The target was bacterial thioredoxin.

Target sequence: MGQLTQITDAVFETEISGDTPVLVDFWAEWCGPCRMVAPVLEQIAVEQSGRIRIVKLNVDENQHTPMHFGVTGIPTMILFKDGQMVERIVGFLPKPQLLKRLEPHLPAVEATEAARKTA

Starting minibinder sequence: QYYYYSYYEENEELFKMMFEAFELYEKGELTKELVKKFAERVDKADIPEEFKKTDKEFVEFLREEMLKRENQ

All structures and binding outcomes described here were predicted by computation, not measured.

The first design carried p.Phe51Trp/p.Glu57Trp in the binder's third helix, and computed binding went down. Phe51 had lain against target Gly73, Ile74, Val90 and Gly91, while Glu57 had touched target Leu93 and formed a salt bridge with Arg101. The variant could not be placed reliably, so excess bulk and the lost charge were only possible explanations. The starting design remained the running best.

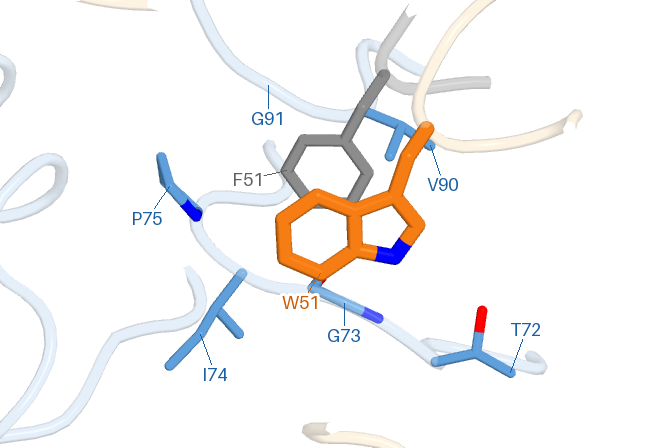
The p.Phe51Trp change near target Gly73, Ile74, Val90 and Gly91, with the old side chain gray, the new one orange and target residues blue. Throughout, dashed lines are the polar contacts of just the one model drawn; some don't hold up in repeat predictions, and the text doesn't count them.

In the binder's first helix, p.Phe19Ala was predicted to strengthen binding. Both phenylalanine and alanine touched target Met36, so the contacts did not explain the gain. The ring may have been more bulk than this spot needed. This design became the running best.

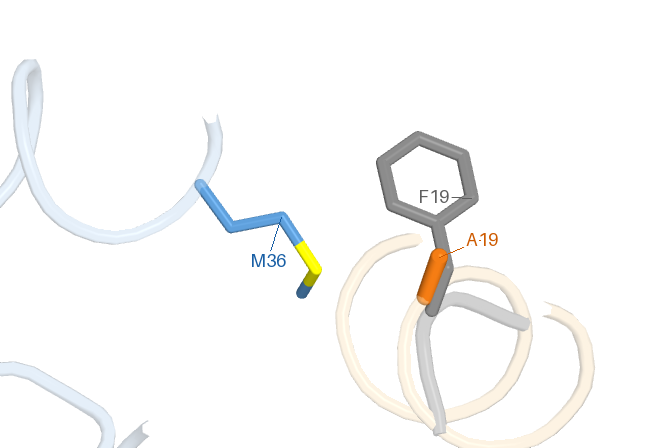
The p.Phe19Ala change beside target Met36.

With p.Thr54Phe, in the third helix, computed binding fell sharply. Threonine had hydrogen-bonded to the backbone of target Val90 while fitting against Val90, Gly91 and Leu93. Phenylalanine reached target Ile89, Val90, Leu93 and Arg101 but had no hydroxyl for that bond, and binder Glu57 also lost its hydrogen bond to target Gln97. A larger nonpolar surface apparently could not replace a small polar anchor, and Thr54 stayed.

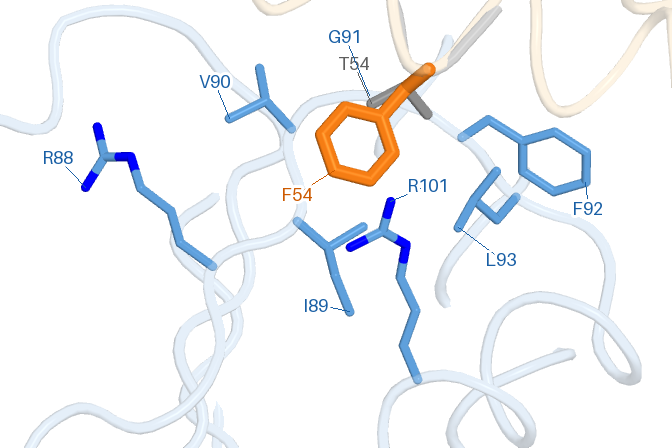
The p.Thr54Phe change among target Ile89, Val90, Gly91, Leu93 and Arg101.

The pair p.Tyr2Met/p.Phe15His left predicted binding about the same. In the binder's N-terminal loop, Tyr2 had touched target Met67, whereas methionine found no lasting partner. In the first helix, Phe15 had covered target Gly32, Pro33 and Met36, of which histidine kept only Pro33. Binder Tyr8 gained contact with that proline, perhaps offsetting the losses, which included the hydrogen bond from binder Glu57 to target Gln97. Neither change was kept.

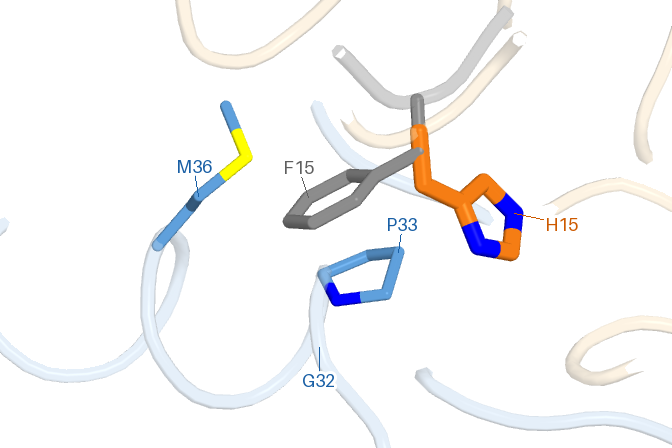
The p.Phe15His change facing target Gly32, Pro33 and Met36.

The predicted effect of p.Phe15Thr/p.Phe61Asn was strongly negative. Binder Phe15 had rested on target Gly32, Pro33 and Met36, and binder Phe61, in the third helix, on target Pro94, Pro96 and Gln97. Aromatic faces often suit proline rings, and small polar replacements probably covered these patches poorly. No dependable bound arrangement emerged, and the two effects could not be separated. The running best stood.

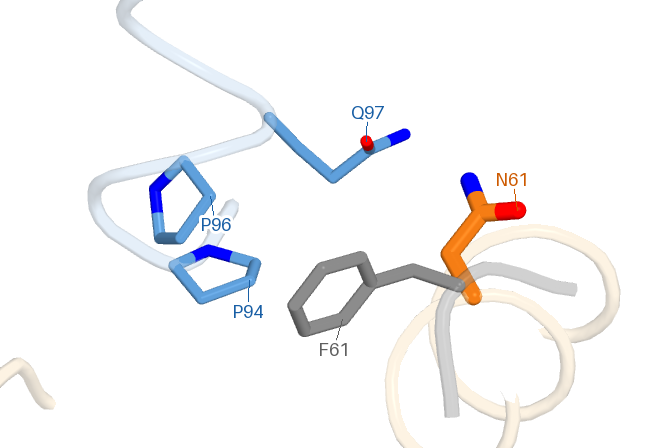
The p.Phe61Asn change, overlaid on the earlier design's pose, near target Pro94, Pro96 and Gln97.

A design with p.Gln1Val/p.Phe51Asp was predicted to diminish binding greatly. Gln1, at the binder's tip, had only grazed target Trp30, but Phe51 had covered target Gly73, Ile74, Val90 and Gly91. Burying a carboxylate on that nonpolar patch would be costly, making aspartate the likelier cause, although the changes were not separated and the variant's placement was uncertain. Both were discarded.

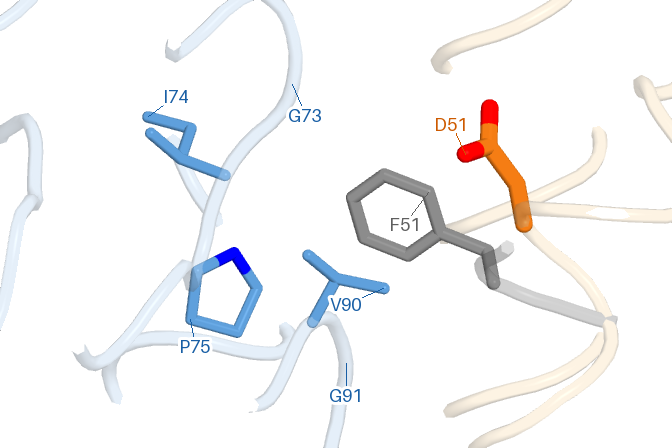
The p.Phe51Asp change, superimposed on the earlier design's pose, by target Gly73, Ile74, Val90 and Gly91.

With p.Tyr2Pro/p.Phe15Tyr, computed binding went up. Binder position 2 exchanged its contact with target Met67 for a glancing one with Gln63, while Tyr15 preserved the ring's contacts with target Gly32, Pro33 and Met36. Binder Ser6 gained a hydrogen bond to the backbone of target Ile74. Proline may have stiffened the loop, or the tyrosine hydroxyl may have suited its surroundings, but neither was tested alone. Both joined Ala19 in the running best.

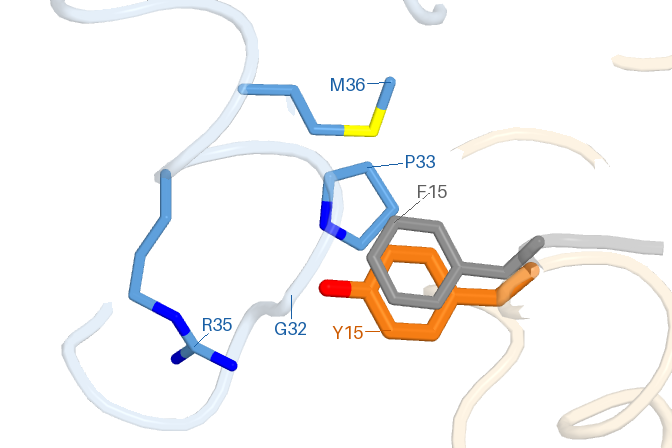
The p.Phe15Tyr change alongside target Gly32, Pro33, Arg35 and Met36.

The loop change p.Tyr4Gly was predicted to weaken binding. Tyrosine had nestled among target Trp30, Val59, Pro66, Val71, Thr72 and Ile74, while glycine merely brushed Thr72. Hydrogen bonds from binder Tyr5 and Ser6 to the target backbone, at Thr72 and Ile74 respectively, disappeared too. The ring therefore seemed both to cover a broad patch and to hold its neighbors in place, which flexible glycine could not do. Tyr4 was retained.

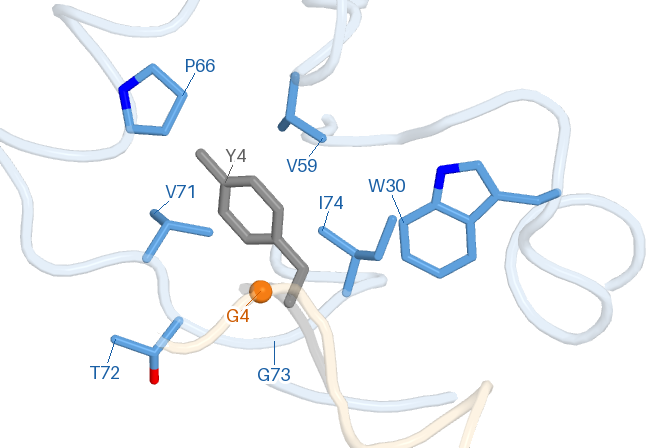
The p.Tyr4Gly change amid target Trp30, Val59, Pro66, Val71, Thr72 and Ile74.

For p.Phe58Met, in the third helix, the predicted effect was negative. Both side chains met target Phe92 and Pro94, so no lost partner accounted for the result. In this setting, a flexible chain may have fitted those rings less snugly than phenylalanine did. The running best was unchanged.

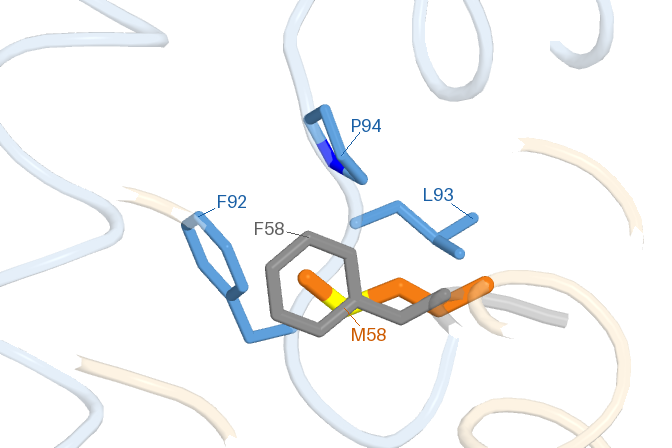
The p.Phe58Met change next to target Phe92, Leu93 and Pro94.

Combining p.Phe22Met/p.Glu50Gln sent computed binding far down. Met22, in the binder's first helix, kept the contacts with target Met36, Phe92 and Pro94. Gln50, in the third, still touched target Val90 but lacked the charge for a salt bridge with Arg88. Binder Ser6 also lost its bond to target Ile74, and binder Glu57 its contacts with target Leu93 and Gln97. The missing ion pair was a plausible contributor, though not an isolated one, and the design was set aside.

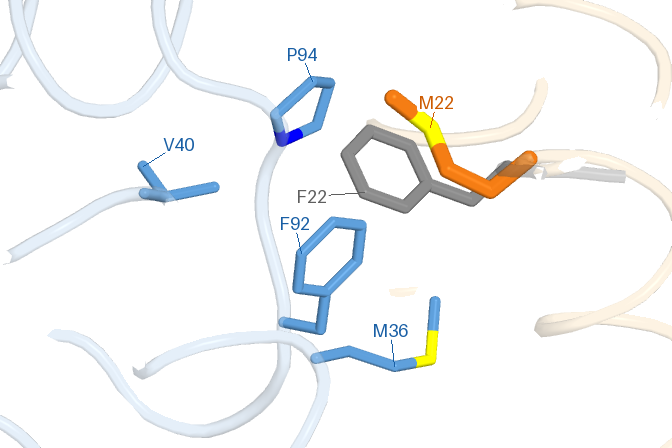
The p.Phe22Met change near target Met36, Val40, Phe92 and Pro94.

The charge reversals p.Glu50Lys/p.Glu57Arg were predicted to weaken binding severely. The binder's glutamates had paired with target Arg88 and Arg101, respectively, and Glu57 had also engaged target Leu93 and Gln97. Positive side chains would be expected to repel those arginines, although the variant gave no trustworthy complex in which to check this. Both glutamates stayed.

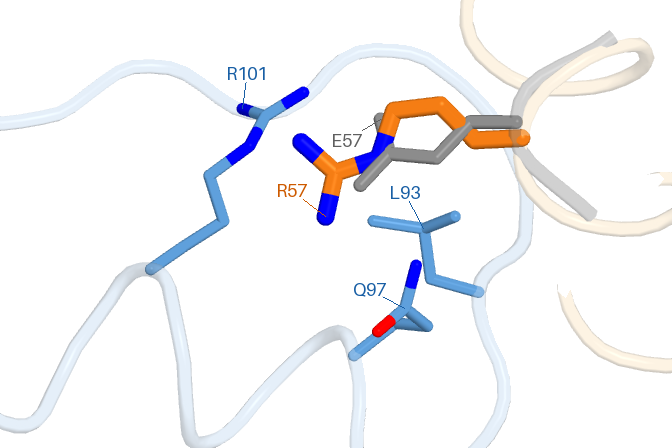
The p.Glu57Arg change, laid over the earlier design's pose, with target Leu93, Gln97 and Arg101.

In the binder's loop, p.Tyr7Leu lowered computed binding. Tyrosine had leaned on target Pro33, whereas leucine made no persistent contact. Binder Tyr5 gained contact with target Gly73, but both it and binder Ser6 lost their hydrogen bonds to the backbone of target Ile74, and binder Glu57 parted from target Leu93. The ring may have helped align the loop, and it was kept.

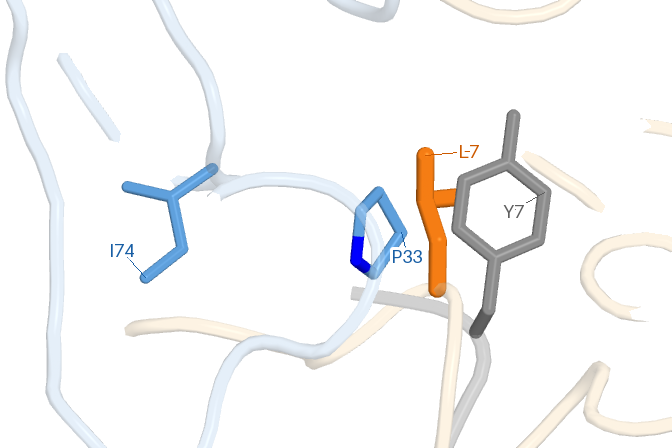
The p.Tyr7Leu change beside target Pro33 and Ile74.

A design carrying p.Phe22His/p.Phe58Met was predicted to boost binding. His22 retained the contacts with target Met36, Phe92 and Pro94, and Met58 those with target Phe92 and Pro94. Binder Glu57 gained packing against target Gln97, while binder Ser6 lost its bond to target Ile74.

Since p.Phe58Met alone had been unfavorable on the same background, histidine made the difference, at least with Met58 present. The contacts did not show why, but the two binder residues shared a patch and may have fitted it better as a pair. Both entered the running best.

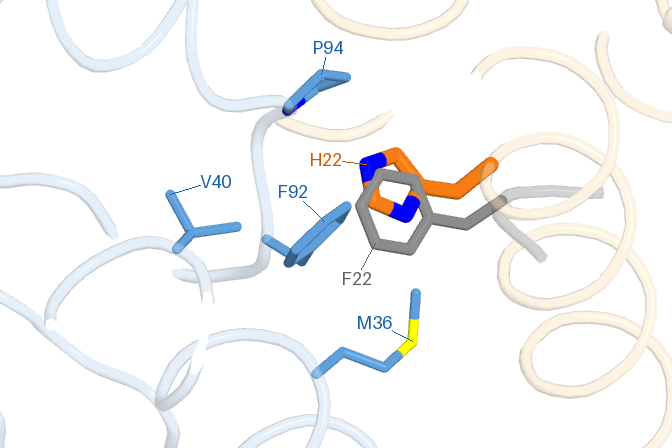
The p.Phe22His change facing target Met36, Val40, Phe92 and Pro94.

The change p.Glu57Met had a negative predicted effect. Methionine maintained contact with target Leu93 but gave up the salt bridge to Arg101 and both the packing and the hydrogen bond with Gln97. This single change suggested that glutamate's charged end mattered beyond the contact made by its nonpolar stem. Glu57 remained.

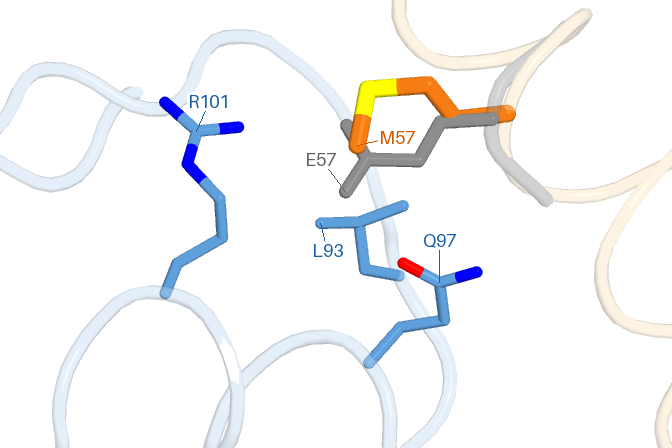
The p.Glu57Met change among target Leu93, Gln97 and Arg101.

With p.Glu9Thr/p.Met58Ile, computed binding dropped steeply. Glu9, in the binder's loop, had lain against target Trp30, which the shorter threonine scarcely reached. Ile58 still met target Phe92 and Pro94, but binder Glu57 no longer packed against target Gln97. Poorer coverage of the tryptophan, an awkward fit for β-branched isoleucine in the helix, or both could have been responsible. Neither change was carried forward.

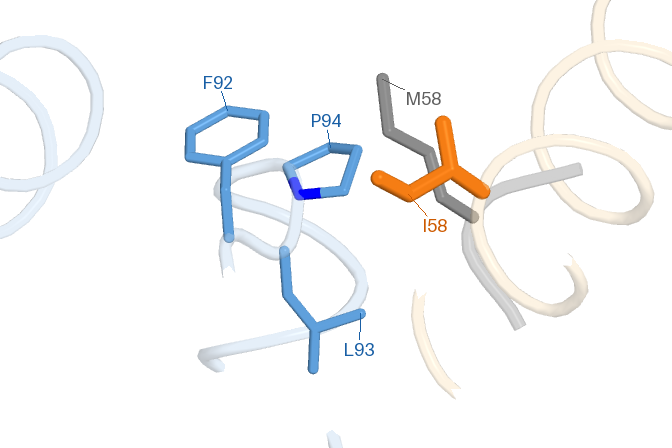
The p.Met58Ile change by target Phe92, Leu93 and Pro94.

The loop change p.Ser6Asn was predicted to diminish binding. Asparagine touched target Trp30 as serine had, but neighboring binder Tyr5 lost its backbone hydrogen bond with target Ile74. The larger side chain may have nudged the loop out of alignment, and the running best kept serine.

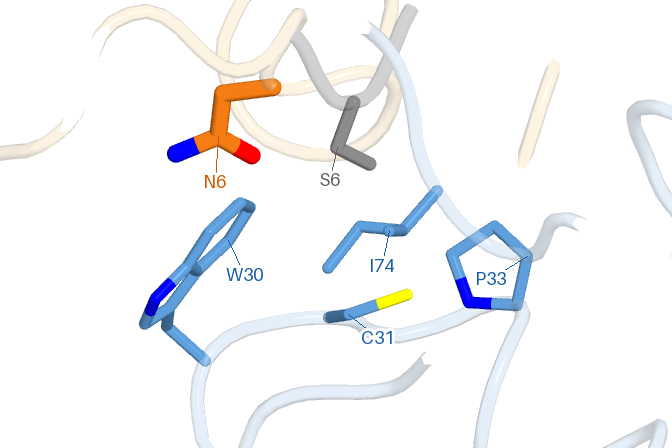
The p.Ser6Asn change near target Trp30, Cys31, Pro33 and Ile74.

For p.Tyr5Arg/p.Phe51Met, the predicted effect was large and negative. Tyr5 had paired its backbone with target Thr72 and Ile74, whereas arginine lay against target Trp30 instead. Met51 kept target Gly73 and Val90 but lost Ile74 and Gly91. Binder Tyr4, Ser6 and Tyr15 also lost contact with target Pro66, Trp30 and Gly32, respectively. This suggested a wider shift that could not be assigned to either change alone, and both were dropped.

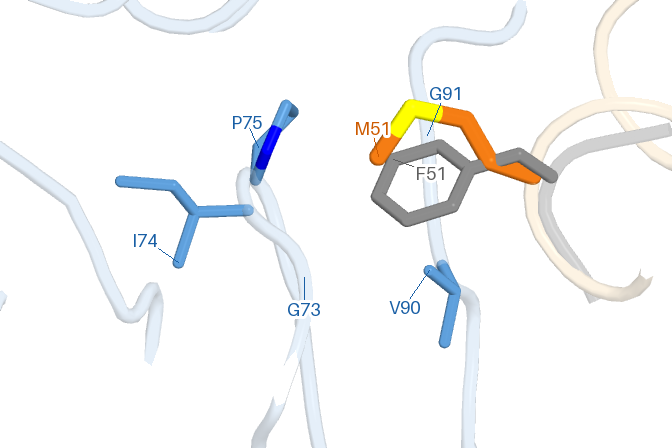
The p.Phe51Met change alongside target Gly73, Ile74, Val90 and Gly91.

The best design overall carried p.Tyr2Pro/p.Phe15Tyr/p.Phe19Ala/p.Phe22His/p.Phe58Met. It was predicted to bind far better than the starting design, and its interface was modelled with confidence.

Final sequence: QPYYYSYYEENEELYKMMAEAHELYEKGELTKELVKKFAERVDKADIPEEFKKTDKEMVEFLREEMLKRENQ

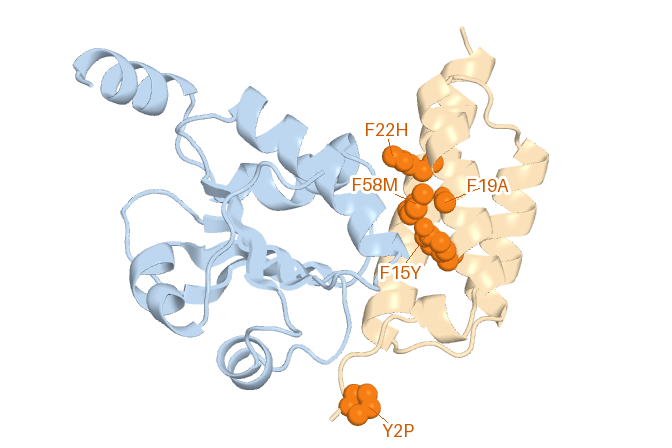
The whole final complex, with the target pale blue, the binder pale orange and side chains that differ from the start shown as orange spheres.

The predictions favored a binder whose loop paired, through the backbone of Tyr5, with target Thr72 and Ile74. That pairing appeared to be supported by aromatic residues at binder positions 4 and 7 and a small serine at 6, with binder Glu9 resting on target Trp30. In the first helix, they favored an aromatic ring at 15 over target Gly32, Pro33 and Met36, and a small alanine at 19. Binder His22 together with Met58 was the preferred cover for target Phe92 and Pro94.

In the third helix, the favored design kept phenylalanines at 51 and 61 on largely nonpolar patches, a compact threonine at 54 bonded to the backbone of target Val90, and glutamates at 50 and 57 opposite target Arg88 and Arg101. The predictions argued against neutralizing or reversing those acidic charges, adding bulk at binder position 54, stripping the loop of its rings at 4 or 7, or introducing Met58 without His22. Designs that replaced binder Phe51 or Phe61, or put isoleucine at 58, also fared worse, although each carried a second change.